The starting design was a 64-residue minibinder that laid its first helix across the strands of a TF-B3 domain-containing protein from Brassicaceae, with helix 4 and the preceding loop resting alongside.

Target: MIHRSLTDSDLCYGGPLNLPKRDFESYILPEMENVMVQNLGSSNGVEVKIHILEEGYEADDYTITLIKKTSYKFIAGWSNIAKAKGYITGDEIGLLWDKIAEKFFLRLIK

Starting binder: SMSSLEFMREVLAYHGIQESDIVRIAEDPSLSREEAIEEIREKFGFSKDQAELAYRTAKELIAQ

Modelled complex:
Amino acid sequence: MIHRSLTDSDLCYGGPLNLPKRDFESYILPEMENVMVQNLGSSNGVEVKIHILEEGYEADDYTITLIKKTSYKFIAGWSNIAKAKGYITGDEIGLLWDKIAEKFFLRLIK
Amino acid sequence: SMSSLEFMREVLAYHGIQESDIVRIAEDPSLSREEAIEEIREKFGFSKDQAELAYRTAKELIAQ
């Protein structure tokens, strides 16, 4: 599971969420399908789903773009999630890739 | 920690997996830590990261 403490720049309108490269390559990348991994480096990235755990298992997923540049980032849709959930600077989130559901699980953990 | 425990309990609920099934594997004295994590991974189709988290969650539940 990846932990992120949110900063002011993580909450900028239209801004990305950077994912720690070491953590992503250790915990997430080995469990992704090879085609998806190849497409991470493409100019468009890959659309993935995020399920927000505290909304309950029946809640609709969010769609977001995951891309690999110098590091890994959520680029399209992250700020919409942060706004919808009311995340603030100093909040800690947990992020887990679920191989079974082929989506990210996201939770506010602090 | 309670935050990590809560996270994994919600993941288990999402998949309809009973916590007691994980606890049964985690408390099996014939299994090493690594063997128990691998059995969780295989039985439930988890990633290694999820299986490790599930194992830790079960150990915290046992310790309560």

On binder helix 1, Phe7 nestled among target Met1, Leu53, Gly94, Leu96, Phe105 and Arg107, while Glu6 and Glu10 formed salt bridges with that arginine. Binder Tyr14 lay against target His51, Tyr57 and Phe105, and binder His15 and Gln50 hydrogen-bonded to target Asp98.

All structures and outcomes here were computed, and none was checked by experiment. Each variant was made from, and compared with, the best design up to that point, called the parent sequence.

## Variant 1

The swap p.Ser4Asp replaced a helix 1 serine that only grazed target Met1. The variant ranked higher and became the parent sequence. Asp4 settled against target Met1 and hydrogen-bonded to target His3, while binder Phe7 gained contact with target Leu106. The carboxylate probably reached a partner that serine was too short to engage.

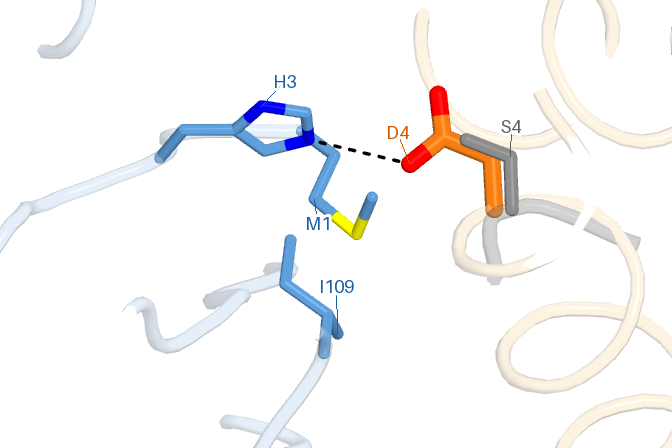
The swap p.Ser4Asp beside target Met1, His3 and Ile109, with the old side chain gray, the new one orange and target residues blue. Dashes in these pictures mark polar contacts in a single prediction; a bond that most other predictions lack is treated as absent in the text.

## Variant 2

Next came p.Ser3Phe/p.Met8Ile/p.Asp49Glu. Binder Ser3 and Asp49 had hydrogen-bonded to the backbones of target Ile109 and Met1, respectively, and Met8 had no stable partner. The combination was predicted to be neutral and was not kept. Phe3 gave up the hydrogen bond but spread over target Met1, His3, Gly94, Arg107 and Ile109. Lost packing elsewhere, including binder Val11 against target Leu53, may have offset that coverage.

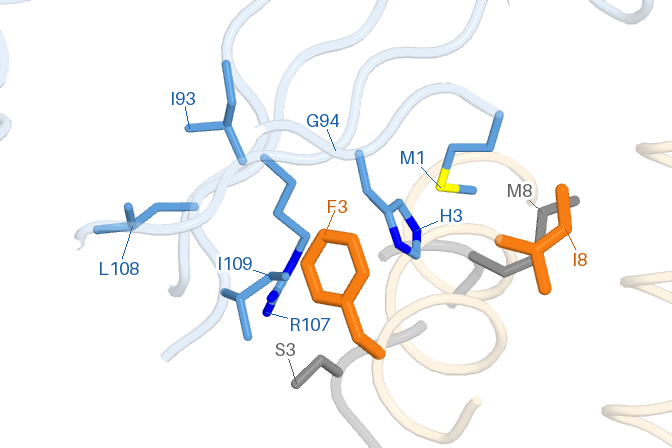
The swaps p.Ser3Phe/p.Met8Ile, with target Met1, His3, Gly94, Arg107 and Ile109.

## Variant 3

In p.Ser3Phe/p.Phe44Trp/p.Asp49Glu, the same backbone-binding residues changed together with helix 3's Phe44, which skimmed target Ile100. This variant was predicted to bind better, and all three swaps were carried forward.

Phe3 covered target His3, Gly94, Arg107 and Ile109, Glu49 kept the bond to target Met1, and binder Tyr14 gained packing against target Lys103. Trp44 remained marginal, so the contacts did not clearly explain why this set fared better than the previous one.

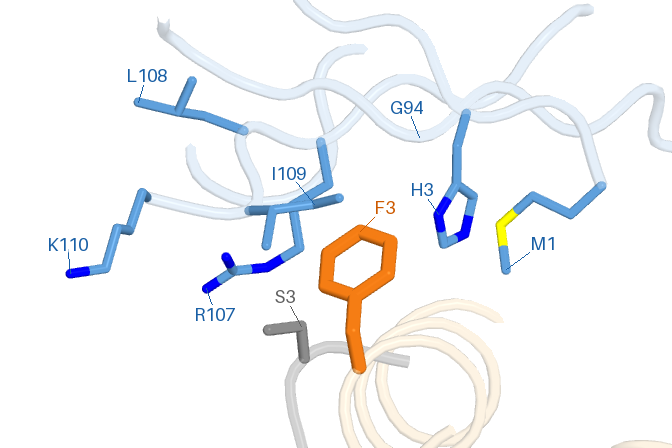
The swap p.Ser3Phe among target His3, Gly94, Arg107 and Ile109.

## Variant 4

The set p.Glu10Ser/p.Glu49Asn/p.Thr57Val altered Glu10, salt-bridged to target Arg107; Glu49, which held target Met1 and Tyr27; and Thr57, which had no regular contact. It ranked lower. Ser10 still hydrogen-bonded to target Arg107, but Asn49 let go of its partners and merely brushed target Glu31. Shortening two interface side chains plausibly cost reach, though neither swap was tested alone.

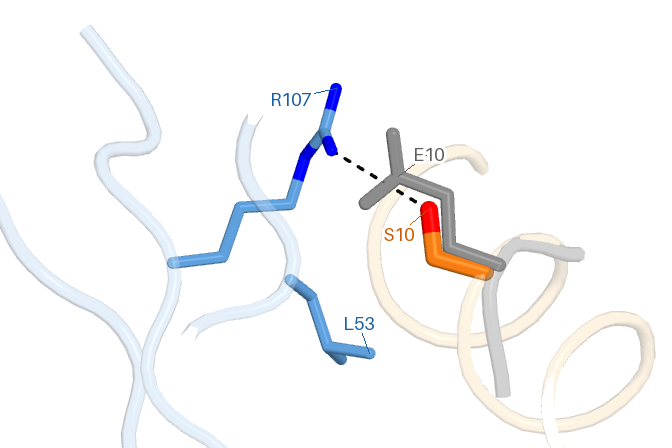
The swap p.Glu10Ser beside target Leu53 and Arg107.

## Variant 5

With p.Ser1Leu/p.Phe3Met/p.Gly45Asp, the ring spanning target His3 to Ile109 was replaced, as were two loop residues: Ser1, lightly touching target His3, and Gly45, near target Lys99 and Ile100. The predicted loss was large. Asp45 made a salt bridge with target Lys99, but neither Leu1 nor Met3 held on to the target. Losing the ring, straining the glycine's loop, or both could have been responsible.

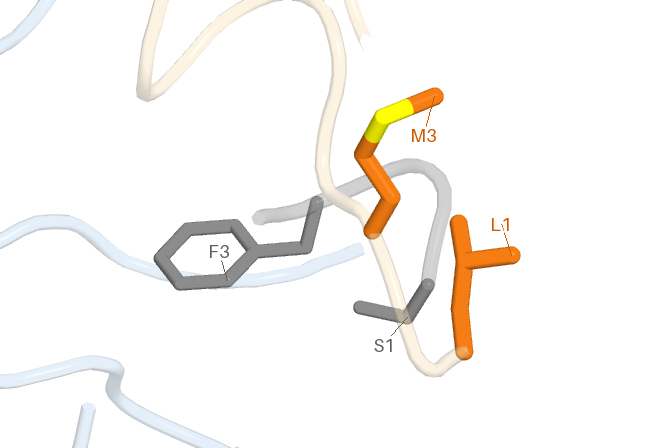
The swaps p.Ser1Leu/p.Phe3Met, with the old binder overlaid on the new pose and no target residue near enough to draw.

## Variant 6

The single swap p.Phe46Pro changed a loop residue that leaned on target Ile100. The variant was predicted to bind far more weakly. Pro46 still met that isoleucine, but binder Glu49 lost its bond to target Met1 and sat near the like-charged target Glu31, while binder Gln50 left target Leu96. Proline restricts the backbone, so it probably reshaped the loop and displaced helix 4.

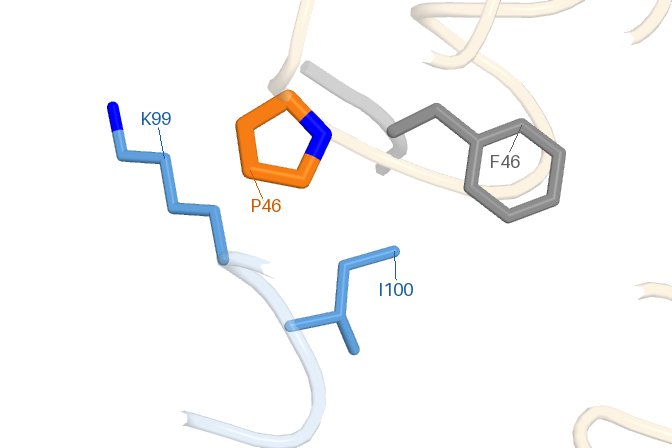
The swap p.Phe46Pro near target Lys99 and Ile100, with the old binder overlaid on the new pose.

## Variant 7

In the same loop, p.Gly45Val added a side chain where glycine had only brushed target Lys99 and Ile100. It was predicted to be deleterious. Val45 took over the contact with target Ile100 from binder Phe46. Glycine permits backbone angles that branched residues resist, so the loop may have paid for the new contact with strain.

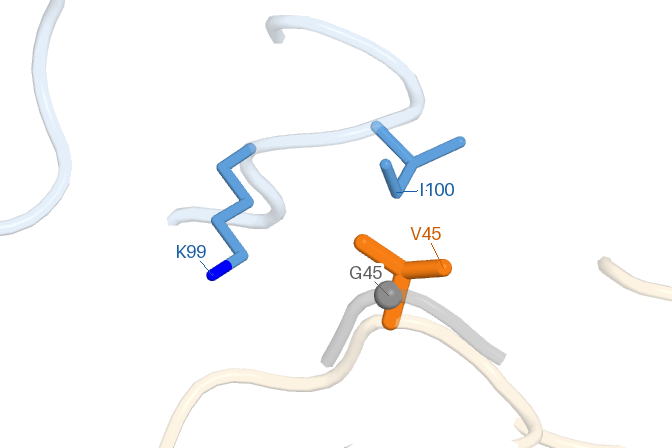
The swap p.Gly45Val beside target Lys99 and Ile100.

## Variant 8

The swaps p.Phe7Tyr/p.Phe46Tyr/p.Lys48Glu involved Phe7 in the target's central hydrophobic patch, Phe46 against target Ile100, and Lys48 at the fringe of target Glu31. The variant ranked far lower. It could not be placed reliably on the target, leaving no new contacts to interpret. Burying a hydroxyl at binder position 7 was one possible cause, since polar groups are costly to strip of water.

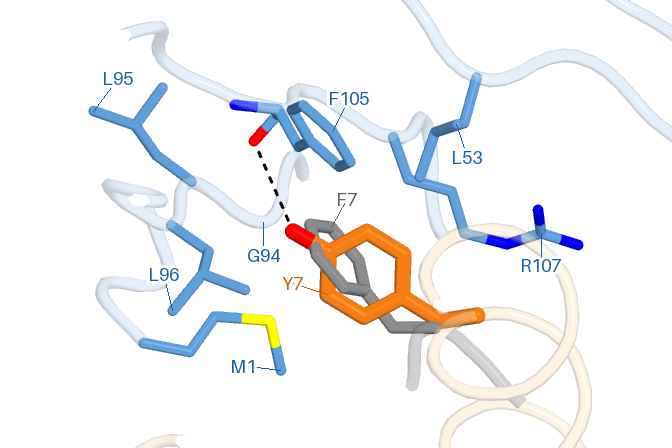
The swap p.Phe7Tyr, with target Met1, Leu53, Leu96, Phe105 and Arg107.

## Variant 9

In p.Met8Ile/p.Glu10Met/p.Thr57Val, only Glu10 had steady partners beforehand, lying against target Leu53 and pairing with target Arg107. The result was a predicted gain, and this became the parent sequence.

Met10 gave up the salt bridge but lay along target Leu53, Glu54 and Arg107. Ile8 just reached target Leu96, and Val57 stayed off the interface. A long nonpolar chain may have suited the leucine and the arginine's hydrocarbon stem, although the other swaps could have helped through the binder's own fold.

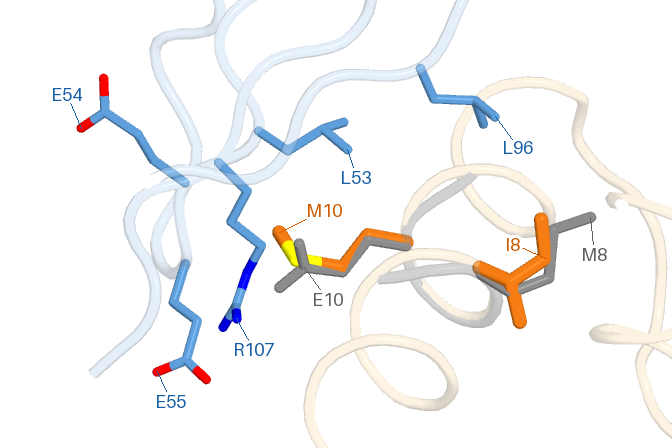
The swaps p.Met8Ile/p.Glu10Met, with target Leu53, Glu54, Leu96 and Arg107.

## Variant 10

On helix 4, p.Gln50Lys replaced a glutamine that touched target Leu96 and hydrogen-bonded to target Asp98. The variant was predicted to bind worse. Yet Lys50 kept the leucine contact, formed a salt bridge with the aspartate and bonded to the backbone of target Trp97. These contacts did not explain the loss; partly burying a charge may have cost more than the pairing returned.

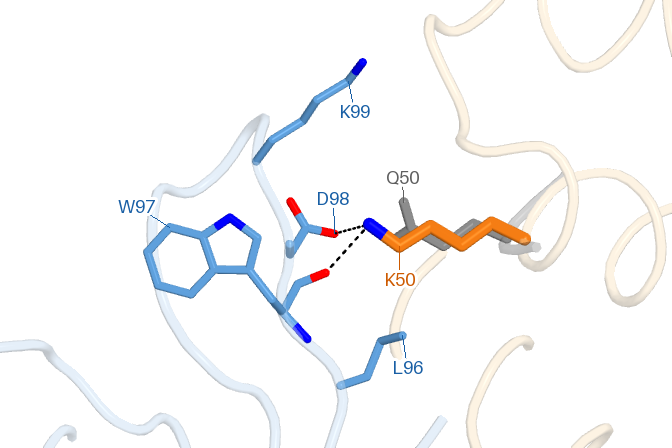
The swap p.Gln50Lys beside target Leu96, Trp97 and Asp98.

## Variant 11

Three helix 1 residues changed in p.Phe3Val/p.Asp4Glu/p.His15Tyr. Binder Phe3 and Asp4 had both engaged target His3, among other partners, and His15 had met target Asp98 and Ile100. A large predicted loss followed. Tyr15 kept those partners and added target Phe105, but Val3 retained only target Ile109, and Glu4 lacked the bond to target His3. The damage likely lay at the start of the helix.

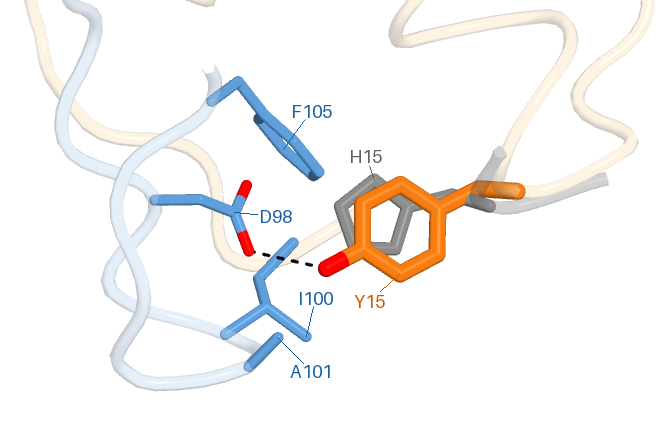
The swap p.His15Tyr near target Asp98, Ile100 and Phe105.

## Variant 12

The set p.Phe7Ile/p.Tyr14Leu/p.Gly45Leu replaced the central Phe7, the tyrosine hydrogen-bonded to target Lys103, and the loop glycine near target Ile100. It was predicted to bind much worse. Ile7 no longer reached target Leu53, Leu95, Leu96 or Phe105, Leu14 lost the hydrogen bond, and Leu45 took target Ile100 from binder Phe46. The smaller aliphatic chains probably could not fill the rings' places, though the loop swap may have shared the blame.

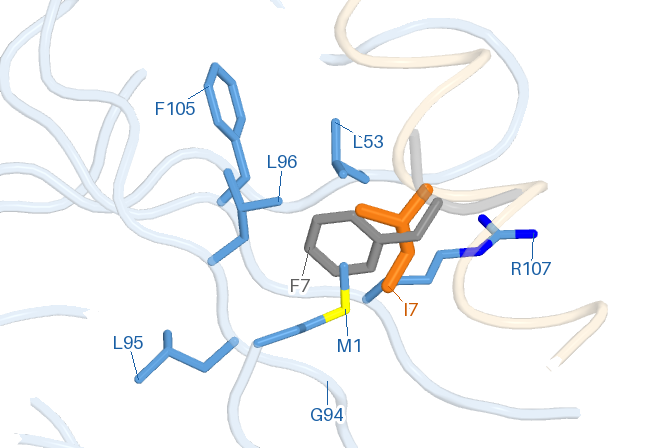
The swap p.Phe7Ile among target Met1, Leu53, Leu96, Phe105 and Arg107.

## Variant 13

With p.Gln50Tyr, a ring replaced the glutamine lying by target Leu96 and Asp98. This ranked far below the parent sequence. Tyr50 touched both residues and still hydrogen-bonded to the aspartate, so the contacts offered no explanation. Taken with the lysine result, this suggested a site that favored a modestly sized, neutral side chain.

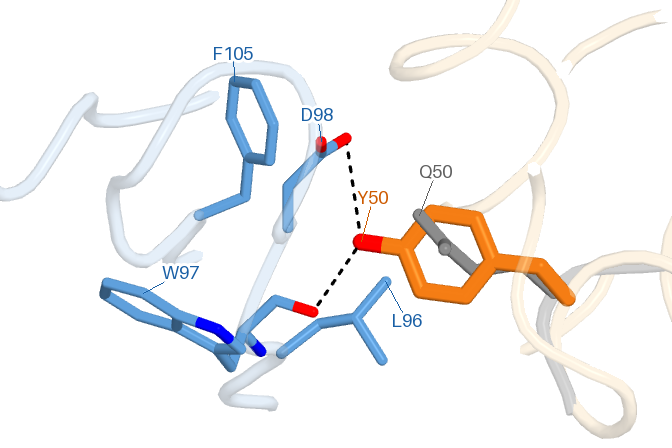
The swap p.Gln50Tyr beside target Leu96, Trp97, Asp98 and Phe105.

## Variant 14

The swap p.Asp4Tyr exchanged the aspartate that rested on target Met1 and hydrogen-bonded to target His3. The variant was predicted to bind more weakly. Tyr4 stayed against the methionine, but the hydrogen bond disappeared, and binder Phe3 also lost touch with the histidine. This supported the idea that aspartate's particular fit to target His3 mattered more than bulk.

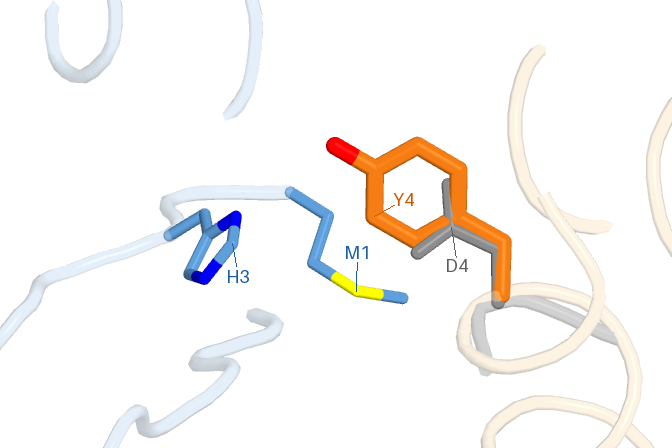
The swap p.Asp4Tyr beside target Met1 and His3.

## Variant 15

In p.Phe3Val/p.Asp4Ser/p.Phe7Leu, smaller residues replaced the pair at target His3 and the ring in the central patch. The combination was predicted to be strongly deleterious. Val3 reached only target Ile109, Ser4 made no bond to target His3, and Leu7 fell short of target Leu95 and Phe105. Thinner packing along helix 1 was the likely cause, with no one swap singled out.

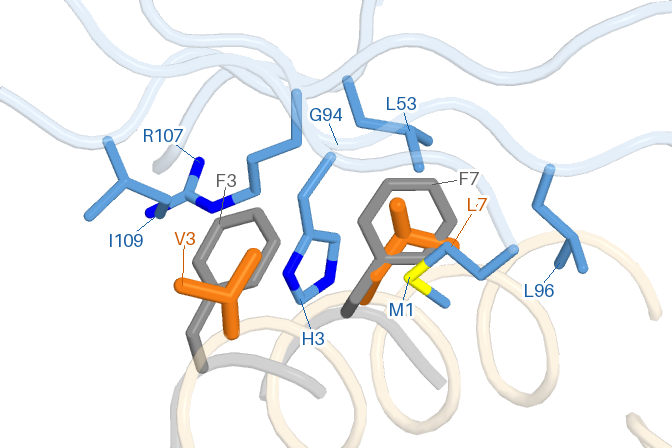
The swaps p.Phe3Val/p.Phe7Leu, with target His3, Leu53, Leu96 and Ile109.

## Variant 16

The swap p.His15Arg changed a histidine that hydrogen-bonded to target Asp98 and lay against target Ile100. Predicted to bind more tightly, the variant became the parent sequence.

Arg15 packed against both residues and formed a salt bridge with the aspartate. Binder Gln50 moved its hydrogen bond to the backbone of target Trp97, and binder Phe46 left target Ile100. The charge pair probably drove the gain, perhaps because position 15 accommodated a cation more easily than position 50.

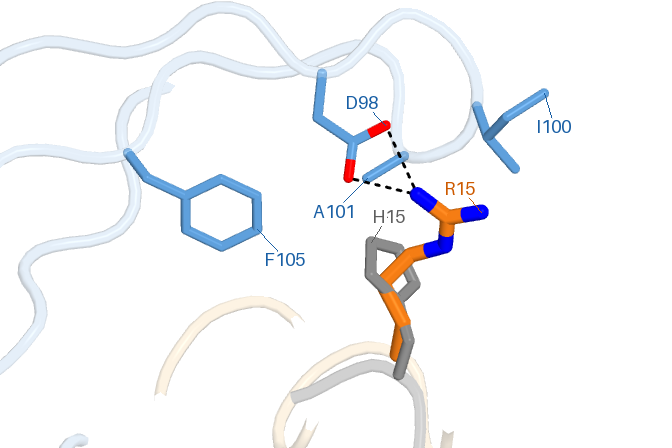
The swap p.His15Arg near target Asp98, Ile100 and Phe105.

## Variant 17

The set p.Phe3Ser/p.Ile8Phe/p.Tyr14Trp altered the ring covering target His3 and Ile109, the isoleucine skimming target Leu96, and the tyrosine bonded to target Lys103. It ranked lower. Phe8 settled onto target Leu96 and Trp14 added target Ala101, but the bond to the lysine was gone and Ser3 hardly reached target Ile109. The added packing apparently could not repay those losses.

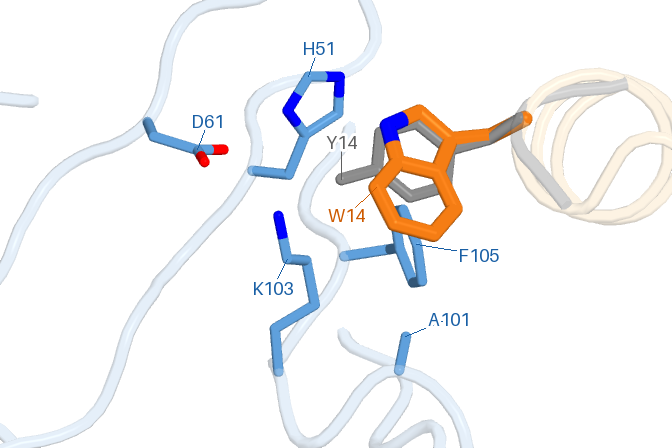
The swap p.Tyr14Trp among target His51, Ala101, Lys103 and Phe105.

## The resulting design

Variant 16 was the best overall. It carried p.Ser3Phe/p.Ser4Asp/p.Met8Ile/p.Glu10Met/p.His15Arg/p.Phe44Trp/p.Asp49Glu/p.Thr57Val, ranked far higher than the starting design and had a confidently predicted interface.

Final binder: SMFDLEFIRMVLAYRGIQESDIVRIAEDPSLSREEAIEEIREKWGFSKEQAELAYRVAKELIAQ

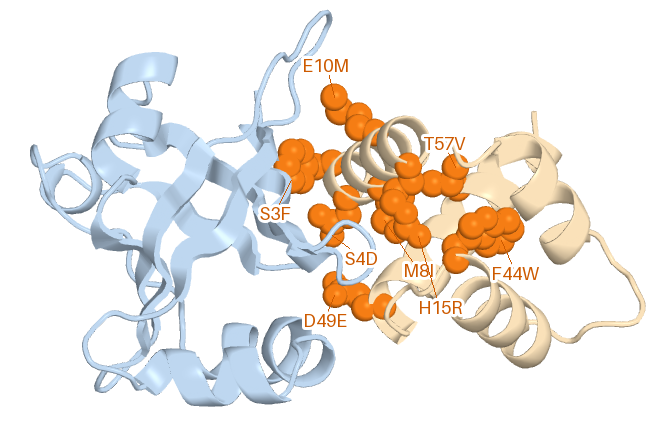
The whole final complex, with the target pale blue, the binder pale orange and side chains that differ from the start as orange spheres.

The predictions favored a binder anchored by aromatic rings along helix 1: Phe7 in the patch around target Leu53, Leu96 and Phe105, Phe3 over target His3 and Ile109, and Tyr14 bonded to target Lys103. The clearest gains, each from a single swap, were polar partners flanking that core: Asp4 for target His3 and Arg15 for target Asp98. Binder Glu6 kept its salt bridge to target Arg107, while Met10 beside target Leu53 and Glu49 at the backbone of target Met1 were supported only in combination.

The predictions disfavored sets that shrank the rings at binder positions 3 and 7, as well as tyrosine at position 4 and lysine or tyrosine in place of the neutral Gln50. In the loop before helix 4, they favored keeping Gly45 and avoiding proline at position 46.